The surface this nanobody covered was made of a short helix, a neighbouring strand and the loops around them, a largely nonpolar patch with acidic side chains at its edges. It belonged to the molecular chaperone Tir from Terriglobia, and the sequence used may be just one domain of that protein.

Target: MTATTSPQLGQIHALLAERGYQVSEPAADTLKITEVQSGVSLQAVLQGEILFLSLACITVPEAAITPEIMALMLAANNGISTSFFQLHDAGGGNVTVTLDNFCKLQEMGADDEDDILSCVHFLLVDVMAARHLLADLKG

Starting nanobody: EVQLVESGGGLVQAGGSLRLFCAASGFTSSKAYMAWLRQAPGKRREWVALIAFGGETLYADSVKDRFTISRDNAKNTVSLQMNSLKPEDTAIYFCARREINRGLLWGQGTQVTVSS

Backbone model:
């Protein structure tokens, strides 16, 4: 009964829902955001003034993260310009590759709505490039 | 707080050698991927040598057989031995470290200048 959503998270939720995203709040200060047509989901976490966004690309055995894959992630011309790759322990000898970005909010001022929408949009665009780049990991 | 510090850069004549070092300080994990990258004037930063957690290495074609990456897990360092240097190897060299559950970390860079 004491689930609390910061006023900023509630505003972000409403903004994204109004623009057609499916949005839920799986934990405090956390949004799950789904683009309905594609079914692609990402997670957003509000910490202070920063909204962190993360999108899972693929989960693979640790051994699949070879130097060749690391080179693809680091290459200057890999098509990923607004976000960055991270590796997360997925248990059982597996890692999840995510594509992340963030935006800094100024108390939900005039430009914050456009910044939030842009961060979500560019992450969804970048994930298409990332999944193409990493396609051979599926074997 | 984790920091990466590069050293060993300098001025060297073509055909010479340099050894770069990258030391990590602060909290670190043994499951780390390390890289050397370089950025020449007017060019994009490009990777030159990579070493995976398990020790497997990869080199850019431009430096293959001339550069050797190695790591010392006990000292939390990675080094780049650069032999047969050419003027086109002139660049700022950056160390990068990727740990599982952490972001990619960069050093501040060390200048390597190869005179003809």
């Amino acid at each position: 009964m004491t689930a609390t959503t910061s006023p900023q998270l509630g505003q972000i939720h409403a903004l994204l829902a109004e623009r057609g995203y499916q949005v839920s709040e799986p934990a405090a200060d956390t949004l799950k955001i789904t683009e309905v047509q594609s079914g692609v989901s990402l997670q957003a976490v509000l910490q202070g003034e920063i909204l962190f966004l993360s999108l899972a690309c693929i989960t693979v055995p640790e051994a699949a993260i070879t130097p060749e894959i690391m080179a693809l992630m680091l290459a200057a011309n890999n098509g990923i310009s607004t976000s960055f790759f991270q590796l997360h322990d997925a248990g059982g000898g597996n890692v999840t590759v995510t594509l992340d970005n963030f935006c800094k909010l100024q108390e939900m001022g005039a430009d914050d709505e456009d910044d939030i929408l842009s961060c979500v949009h560019f992450l969804l665009v970048d994930v298409m490039a990332a999944r193409h780049l990493l396609a051979d990991l599926k074997g | 707080e984790v920091q990466l510090v590069e050293s060993g850069g300098g001025l060297v004549q073509a055909g010479g050698s340099l050894r770069l070092f990258c030391a990590a300080s602060g909290f670190t994990s043994s499951k780390a991927y390390m890289a050397w990258l370089r950025q020449a004037p007017g060019k994009r930063r490009e990777w030159v040598a990579l070493i995976a957690f398990g020790g497997e290495t990869l080199y850019a074609d431009s430096v293959k057989d001339r550069f050797t990456i190695s790591r010392d897990n006990a000292k939390n360092t990675v080094s780049l031995q650069m032999n047969s240097l050419k003027p086109e190897d002139t660049a700022i060299y950056f160390c990068a470290r990727r740990e599982i559950n952490r972001g990619l970390l960069w050093g501040q860079g060390t200048q390597v200048t190869v005179s003809s």

Every structure and outcome here was computed, and none was checked by experiment. Residues are numbered sequentially along each chain, not by an antibody scheme.

In the starting model, the binder's CDR2 and nearby framework lay over the target's helix around P67, M70 and A71. CDR3 ran along the strand from F85 to D89, and CDR1 reached toward E62 and I65. Each trial edited the best design so far, called the template, and was compared with it.

Trial 1 made two CDR2 edits, E56->R and L58->A, and the mutant was predicted to bind far less avidly than the template. The binder's E56 had rested on the target's P67, close to the like charge of E68, while L58 had covered both. Arginine might have relieved that repulsion, but alanine removed most of a hydrophobic side chain. The variant could not be placed reliably on the target, so neither edit could be singled out.

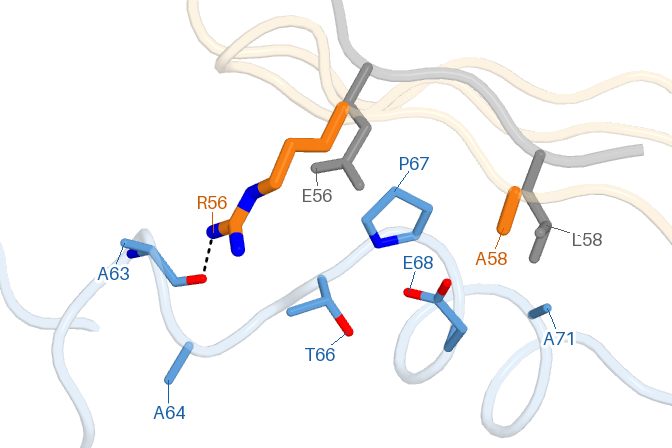
E56->R and L58->A near the target's T66, P67, E68 and A71, with old side chains gray, new ones orange and target residues blue. Only one of the repeated predictions is pictured each time, with dashes for its possible hydrogen bonds; the text counts only contacts that most of the models share.

Trial 2 paired E56->L in CDR2 with G103->Y in CDR3, and the model said the interface weakened greatly. Leucine removed the charge near the target's E68, and tyrosine added a large ring where glycine had only grazed the target's Q86. Crowding was one possible cause, but no dependable pose emerged to show it.

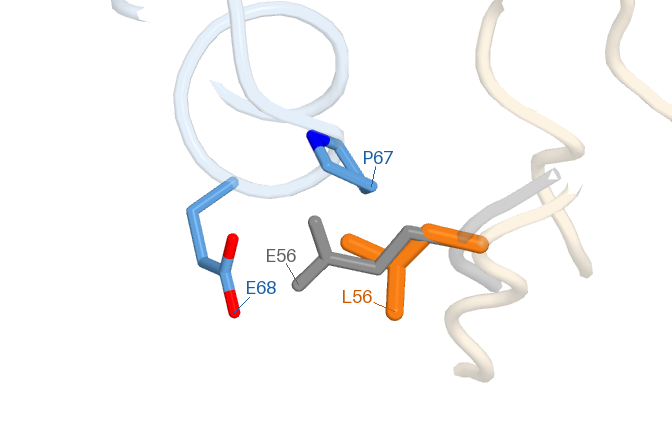
E56->L beside the target's P67 and E68, with the variant laid onto the template's pose.

Trial 3 introduced F53->Q in CDR2, and the predicted association was strongly disfavored relative to the template. The binder's F53 had made no lasting contact with the target, yet with this smaller, polar residue the binder's position became uncertain. The contacts did not explain the loss.

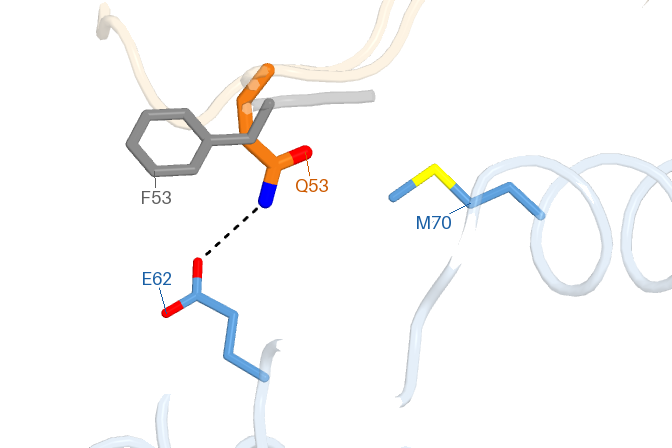
F53->Q with the target's E62 and M70.

Trial 4 tried I51->M, also in CDR2, which came out as a neutral edit for predicted binding. Isoleucine had no regular partner on the target, and methionine just brushed the target's M70, while the binder's R98 lost its packing against that residue. Exchanging one hydrophobic side chain for another seemed to matter little here, and the template stayed as it was.

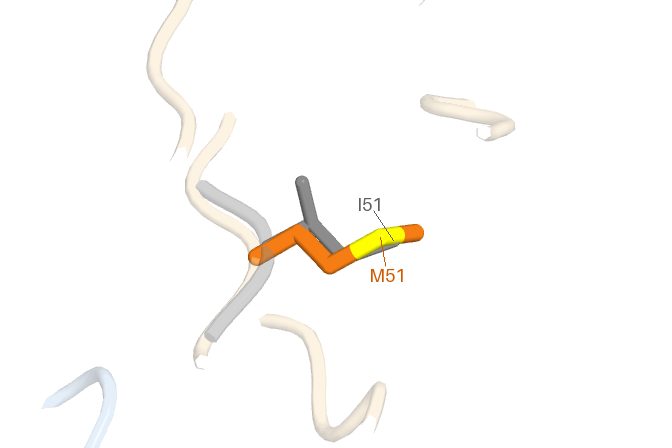
I51->M, with no target residue close enough to be drawn.

Trial 5 combined L50->E in CDR2 with I100->M in CDR3, and the variant was computed to bind much less strongly than the template. The binder's L50 had sat against the target's M70 and A71, a nonpolar spot where burying a charge would probably be costly. Its I100 had nestled among the target's L87, H88, D89 and V95, which a more flexible methionine might fit less well. With no settled pose, either edit could have been responsible.

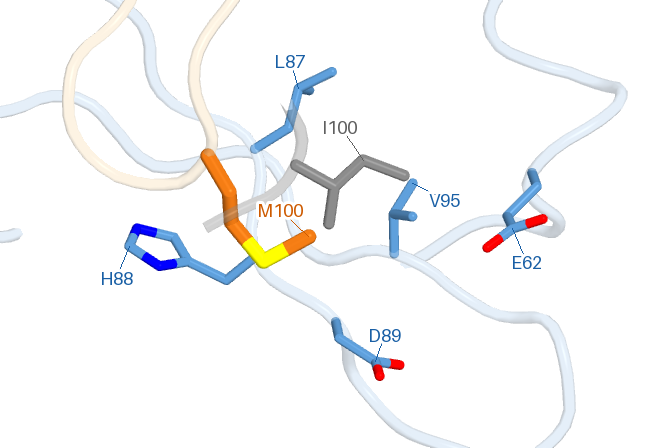
I100->M among the target's E62, L87, H88, D89 and V95, with the variant laid onto the template's pose.

Trial 6 brought in K31->R in CDR1 and F53->Y in CDR2, and with both present the binder's hold was expected to loosen sharply. The binder's K31 had formed a salt bridge with the target's E62, and arginine kept the charge while changing its shape and reach. Tyrosine merely added a hydroxyl to a ring that had no stable target contact. Both edits were conservative, but the variant found no clear placement, and the contacts did not say why.

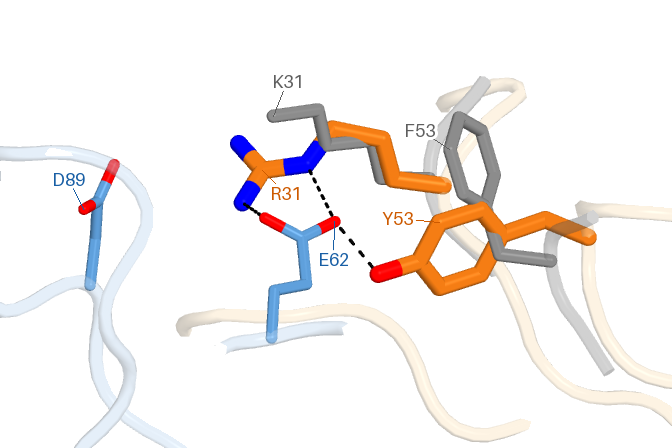
K31->R and F53->Y with the target's E62 and D89.

Trial 7 joined Y33->W in CDR1 to F53->Q in CDR2, and this mutant was predicted to bind more avidly than the template. Tryptophan kept the tyrosine's packing against the target's I65, M70 and L87 and added a hydrogen bond to the backbone of I65. Its broad ring suits a nonpolar patch, and its ring NH can donate to a backbone carbonyl. Q53 stayed clear of the target. Elsewhere, the binder's I100 gained contact with the target's E62 and lost L87, and R98 lost M70.

Because F53->Q alone had fared badly in trial 3, the comparison pointed to tryptophan as the source of the gain, at least alongside Q53. Both edits were carried forward into the new template.

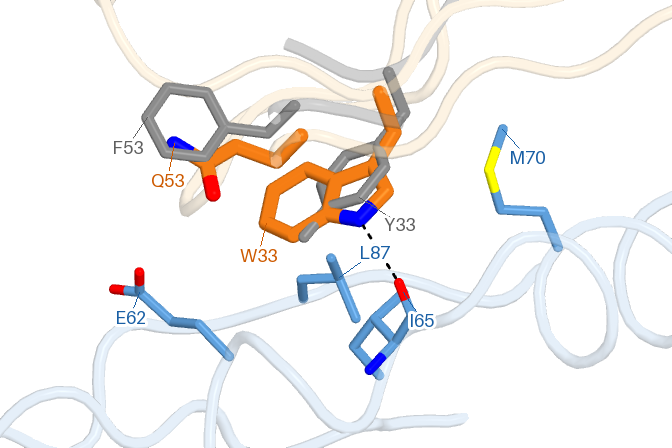
Y33->W and F53->Q with the target's E62, I65, M70 and L87.

Trial 8 made E99->V in CDR3, and the model said the interface became far weaker. The glutamate had only skimmed the target's L87, so little direct contact was at stake, but the variant lacked a trustworthy pose. Valine, branched close to the backbone, may have disturbed the loop that presented the binder's R98 and I100 on either side.

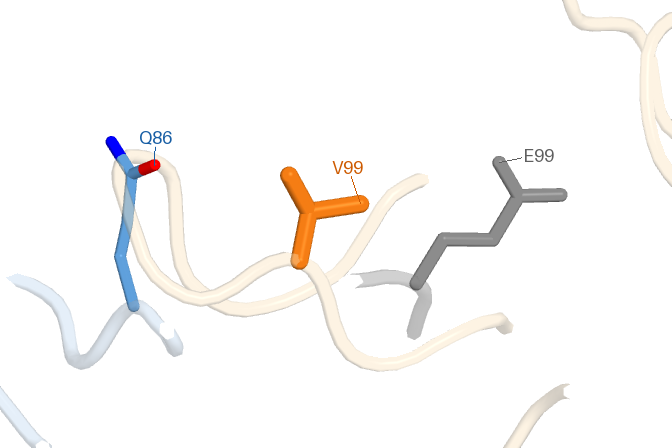
E99->V near the target's Q86, with the variant laid onto the template's pose.

Trial 9 tested A35->T at the end of CDR1, and association was computed to be heavily disfavored against the template. The alanine had been in marginal contact with the target's L74. No convincing pose was found for threonine, which suggested that this spot had little room for a branched, polar side chain.

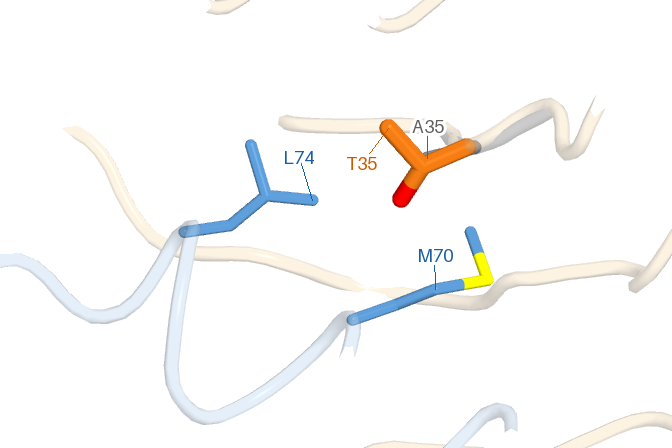
A35->T near the target's M70 and L74, with the variant laid onto the template's pose.

Trial 10 made K31->R and W33->Y, both in CDR1, which amounted to a large downgrade in predicted binding. The edits replaced the lysine that lay against the target's E62 and formed a salt bridge with it, along with the tryptophan that hydrogen-bonded to I65. The binder no longer docked in a well-defined way. Tyrosine alongside Q53 had already done poorly in trial 3, so this result said little about arginine itself.

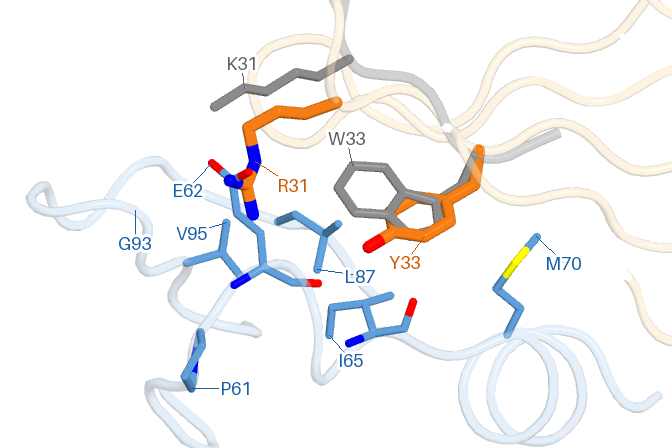
W33->Y and K31->R near the target's E62, I65, M70 and L87, with the variant laid onto the template's pose.

Trial 11 made L50->F in CDR2, and the variant was predicted to bind far less strongly than the template. The leucine had by now been fitted against the target's P67, M70 and A71. Phenylalanine was also nonpolar but larger and more rigid, and it left the pose unresolved. As a lone edit, it suggested that shape mattered here as well as hydrophobicity.

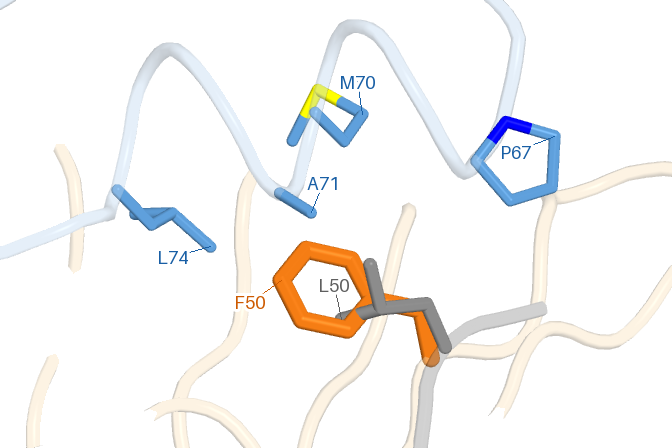
L50->F with the target's P67, M70, A71 and L74.

Trial 12 coupled L50->Q in CDR2 with N101->K in CDR3, and the modelled hold loosened greatly. Glutamine put a polar amide where leucine had met the target's P67, M70 and A71. The binder's N101 had made a backbone-to-backbone hydrogen bond with the target's L87 and another bond to the backbone of D89. Lysine could in principle keep main-chain bonds and pair with that aspartate, but no reliable complex appeared, and the two effects could not be separated.

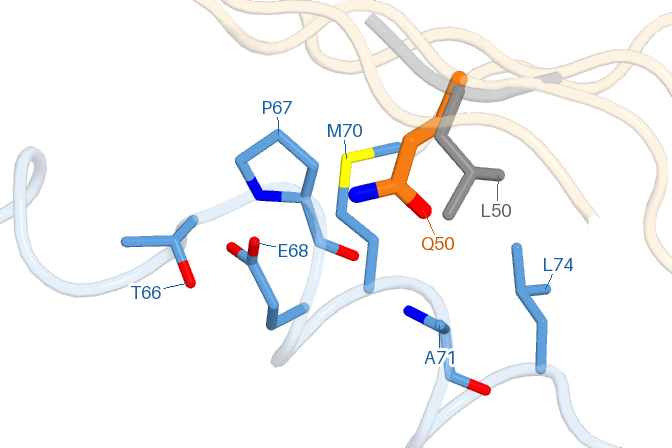
L50->Q near the target's P67, M70, A71 and L74, with the variant laid onto the template's pose.

Trial 13 made T57->V in CDR2 and R98->N in CDR3, and the mutant was expected to bind much less avidly than the template. The binder's T57 had only a glancing contact with the target's P67, whereas R98 had lain against L87 and hydrogen-bonded to the backbone of F85. Asparagine was probably too short to do both, although the uncertain pose and the accompanying valine left the cause open.

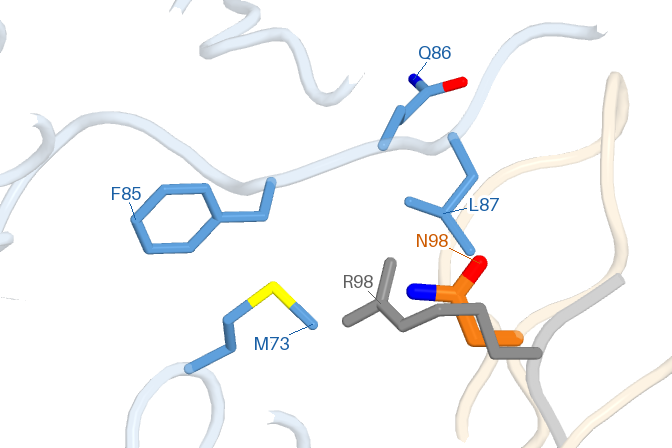
R98->N with the target's M73, F85, Q86 and L87.

Trial 14 tried E56->Y in CDR2, and the model said the interface weakened severely. Tyrosine removed the negative charge near the target's E68 and offered a ring that might have stacked on P67, yet the variant had no credible pose. Arginine and leucine here had also been part of poor variants, so relieving the apparent repulsion was evidently not enough. The contacts did not reveal why glutamate did better.

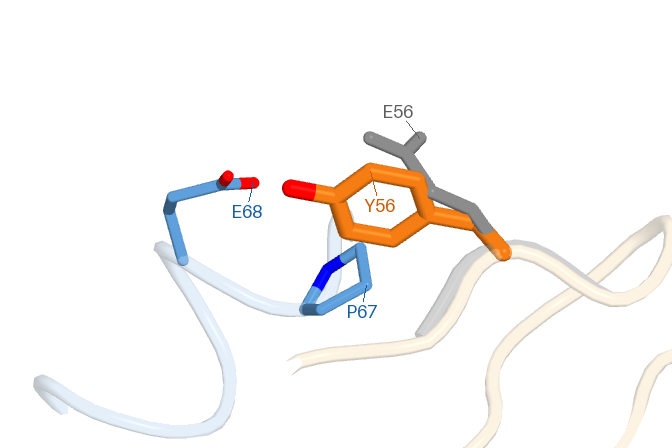
E56->Y beside the target's P67 and E68, with the variant laid onto the template's pose.

Trial 15 introduced G103->A in CDR3, and the predicted association was favored over the template. Like glycine, alanine only grazed the target's Q86. The differences lay elsewhere, as the binder's R98 gained packing against the target's M73 and its E56 was no longer close to E68. Alanine restricts the backbone more than glycine does, so it may have steadied the loop without the bulk of the tyrosine tried in trial 2. The edit was carried forward.

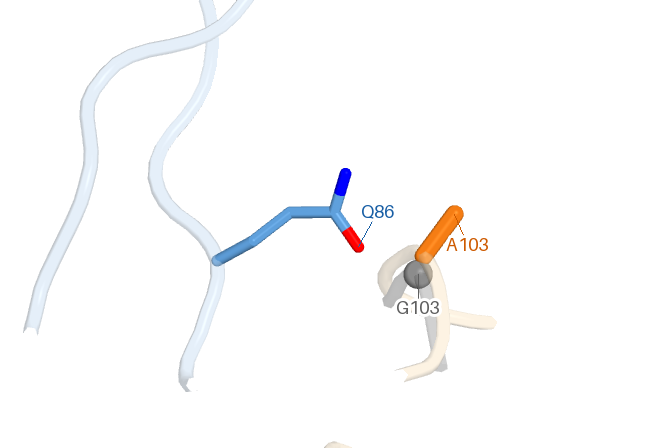
G103->A next to the target's Q86.

Trial 16 combined I51->R in CDR2 with R98->F in CDR3, a downgrade for predicted binding, though a milder one than the earlier losses. R51 brushed the target's M70, much as isoleucine had in this template. F98 kept contact with the target's M73 and reached L74, but gave up L87 and the hydrogen bond to the backbone of F85. The binder's W33 also picked up packing against the target's E62, while K31 lost its own. Losing the grip on the strand was a plausible cause, though R51 may have contributed, and neither edit was kept.

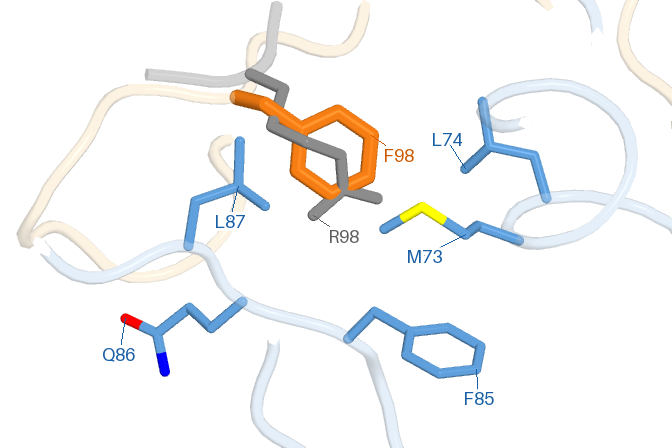
R98->F with the target's M73, L74, F85, Q86 and L87.

The best design overall was the one from trial 15, carrying Y33->W, F53->Q and G103->A. It was predicted to bind far better than the starting nanobody, with moderate confidence in the modelled interface.

Final nanobody: EVQLVESGGGLVQAGGSLRLFCAASGFTSSKAWMAWLRQAPGKRREWVALIAQGGETLYADSVKDRFTISRDNAKNTVSLQMNSLKPEDTAIYFCARREINRALLWGQGTQVTVSS

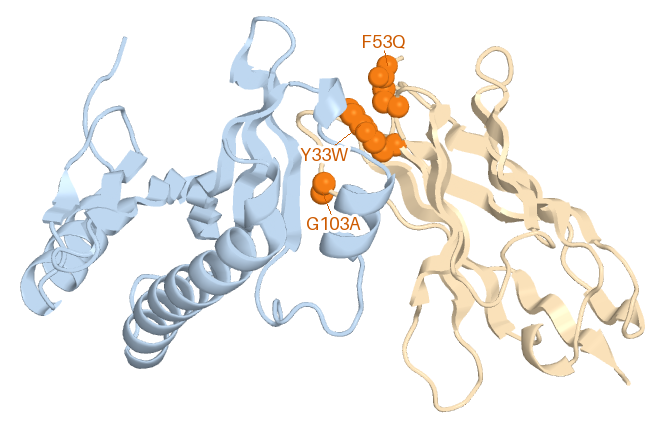
The final complex, with the target pale blue, the binder pale orange and the side chains that differ from the start as orange spheres.

On the helix side of this target, the predictions favored closely fitted nonpolar side chains. The binder's W33 covered the target's I65, M70 and L87 while bonding to the I65 backbone, and leucine at position 50 suited P67, M70 and A71. Around them, the binder's W47, A52, E56 and L58 completed the cover of the helix, and R44 held the target's A76.

Along the strand, the favored design relied on backbone hydrogen bonds, from the binder's long R98 to the target's F85 and from N101 to L87 and D89, with the branched, hydrophobic I100 packed between them. Lysine at position 31 supplied the positive partner for the target's E62, and a small alanine was preferred to glycine at 103.

The predictions argued against an aromatic ring at binder position 50 or 56, threonine at 35, valine at 99, and glutamine at 53 without tryptophan at 33. Polar residues at 50 and replacements for R98 also fared poorly, though only in paired edits. Even positions that hardly met the target could be sensitive, so a light contact was no sign that a residue was free to change.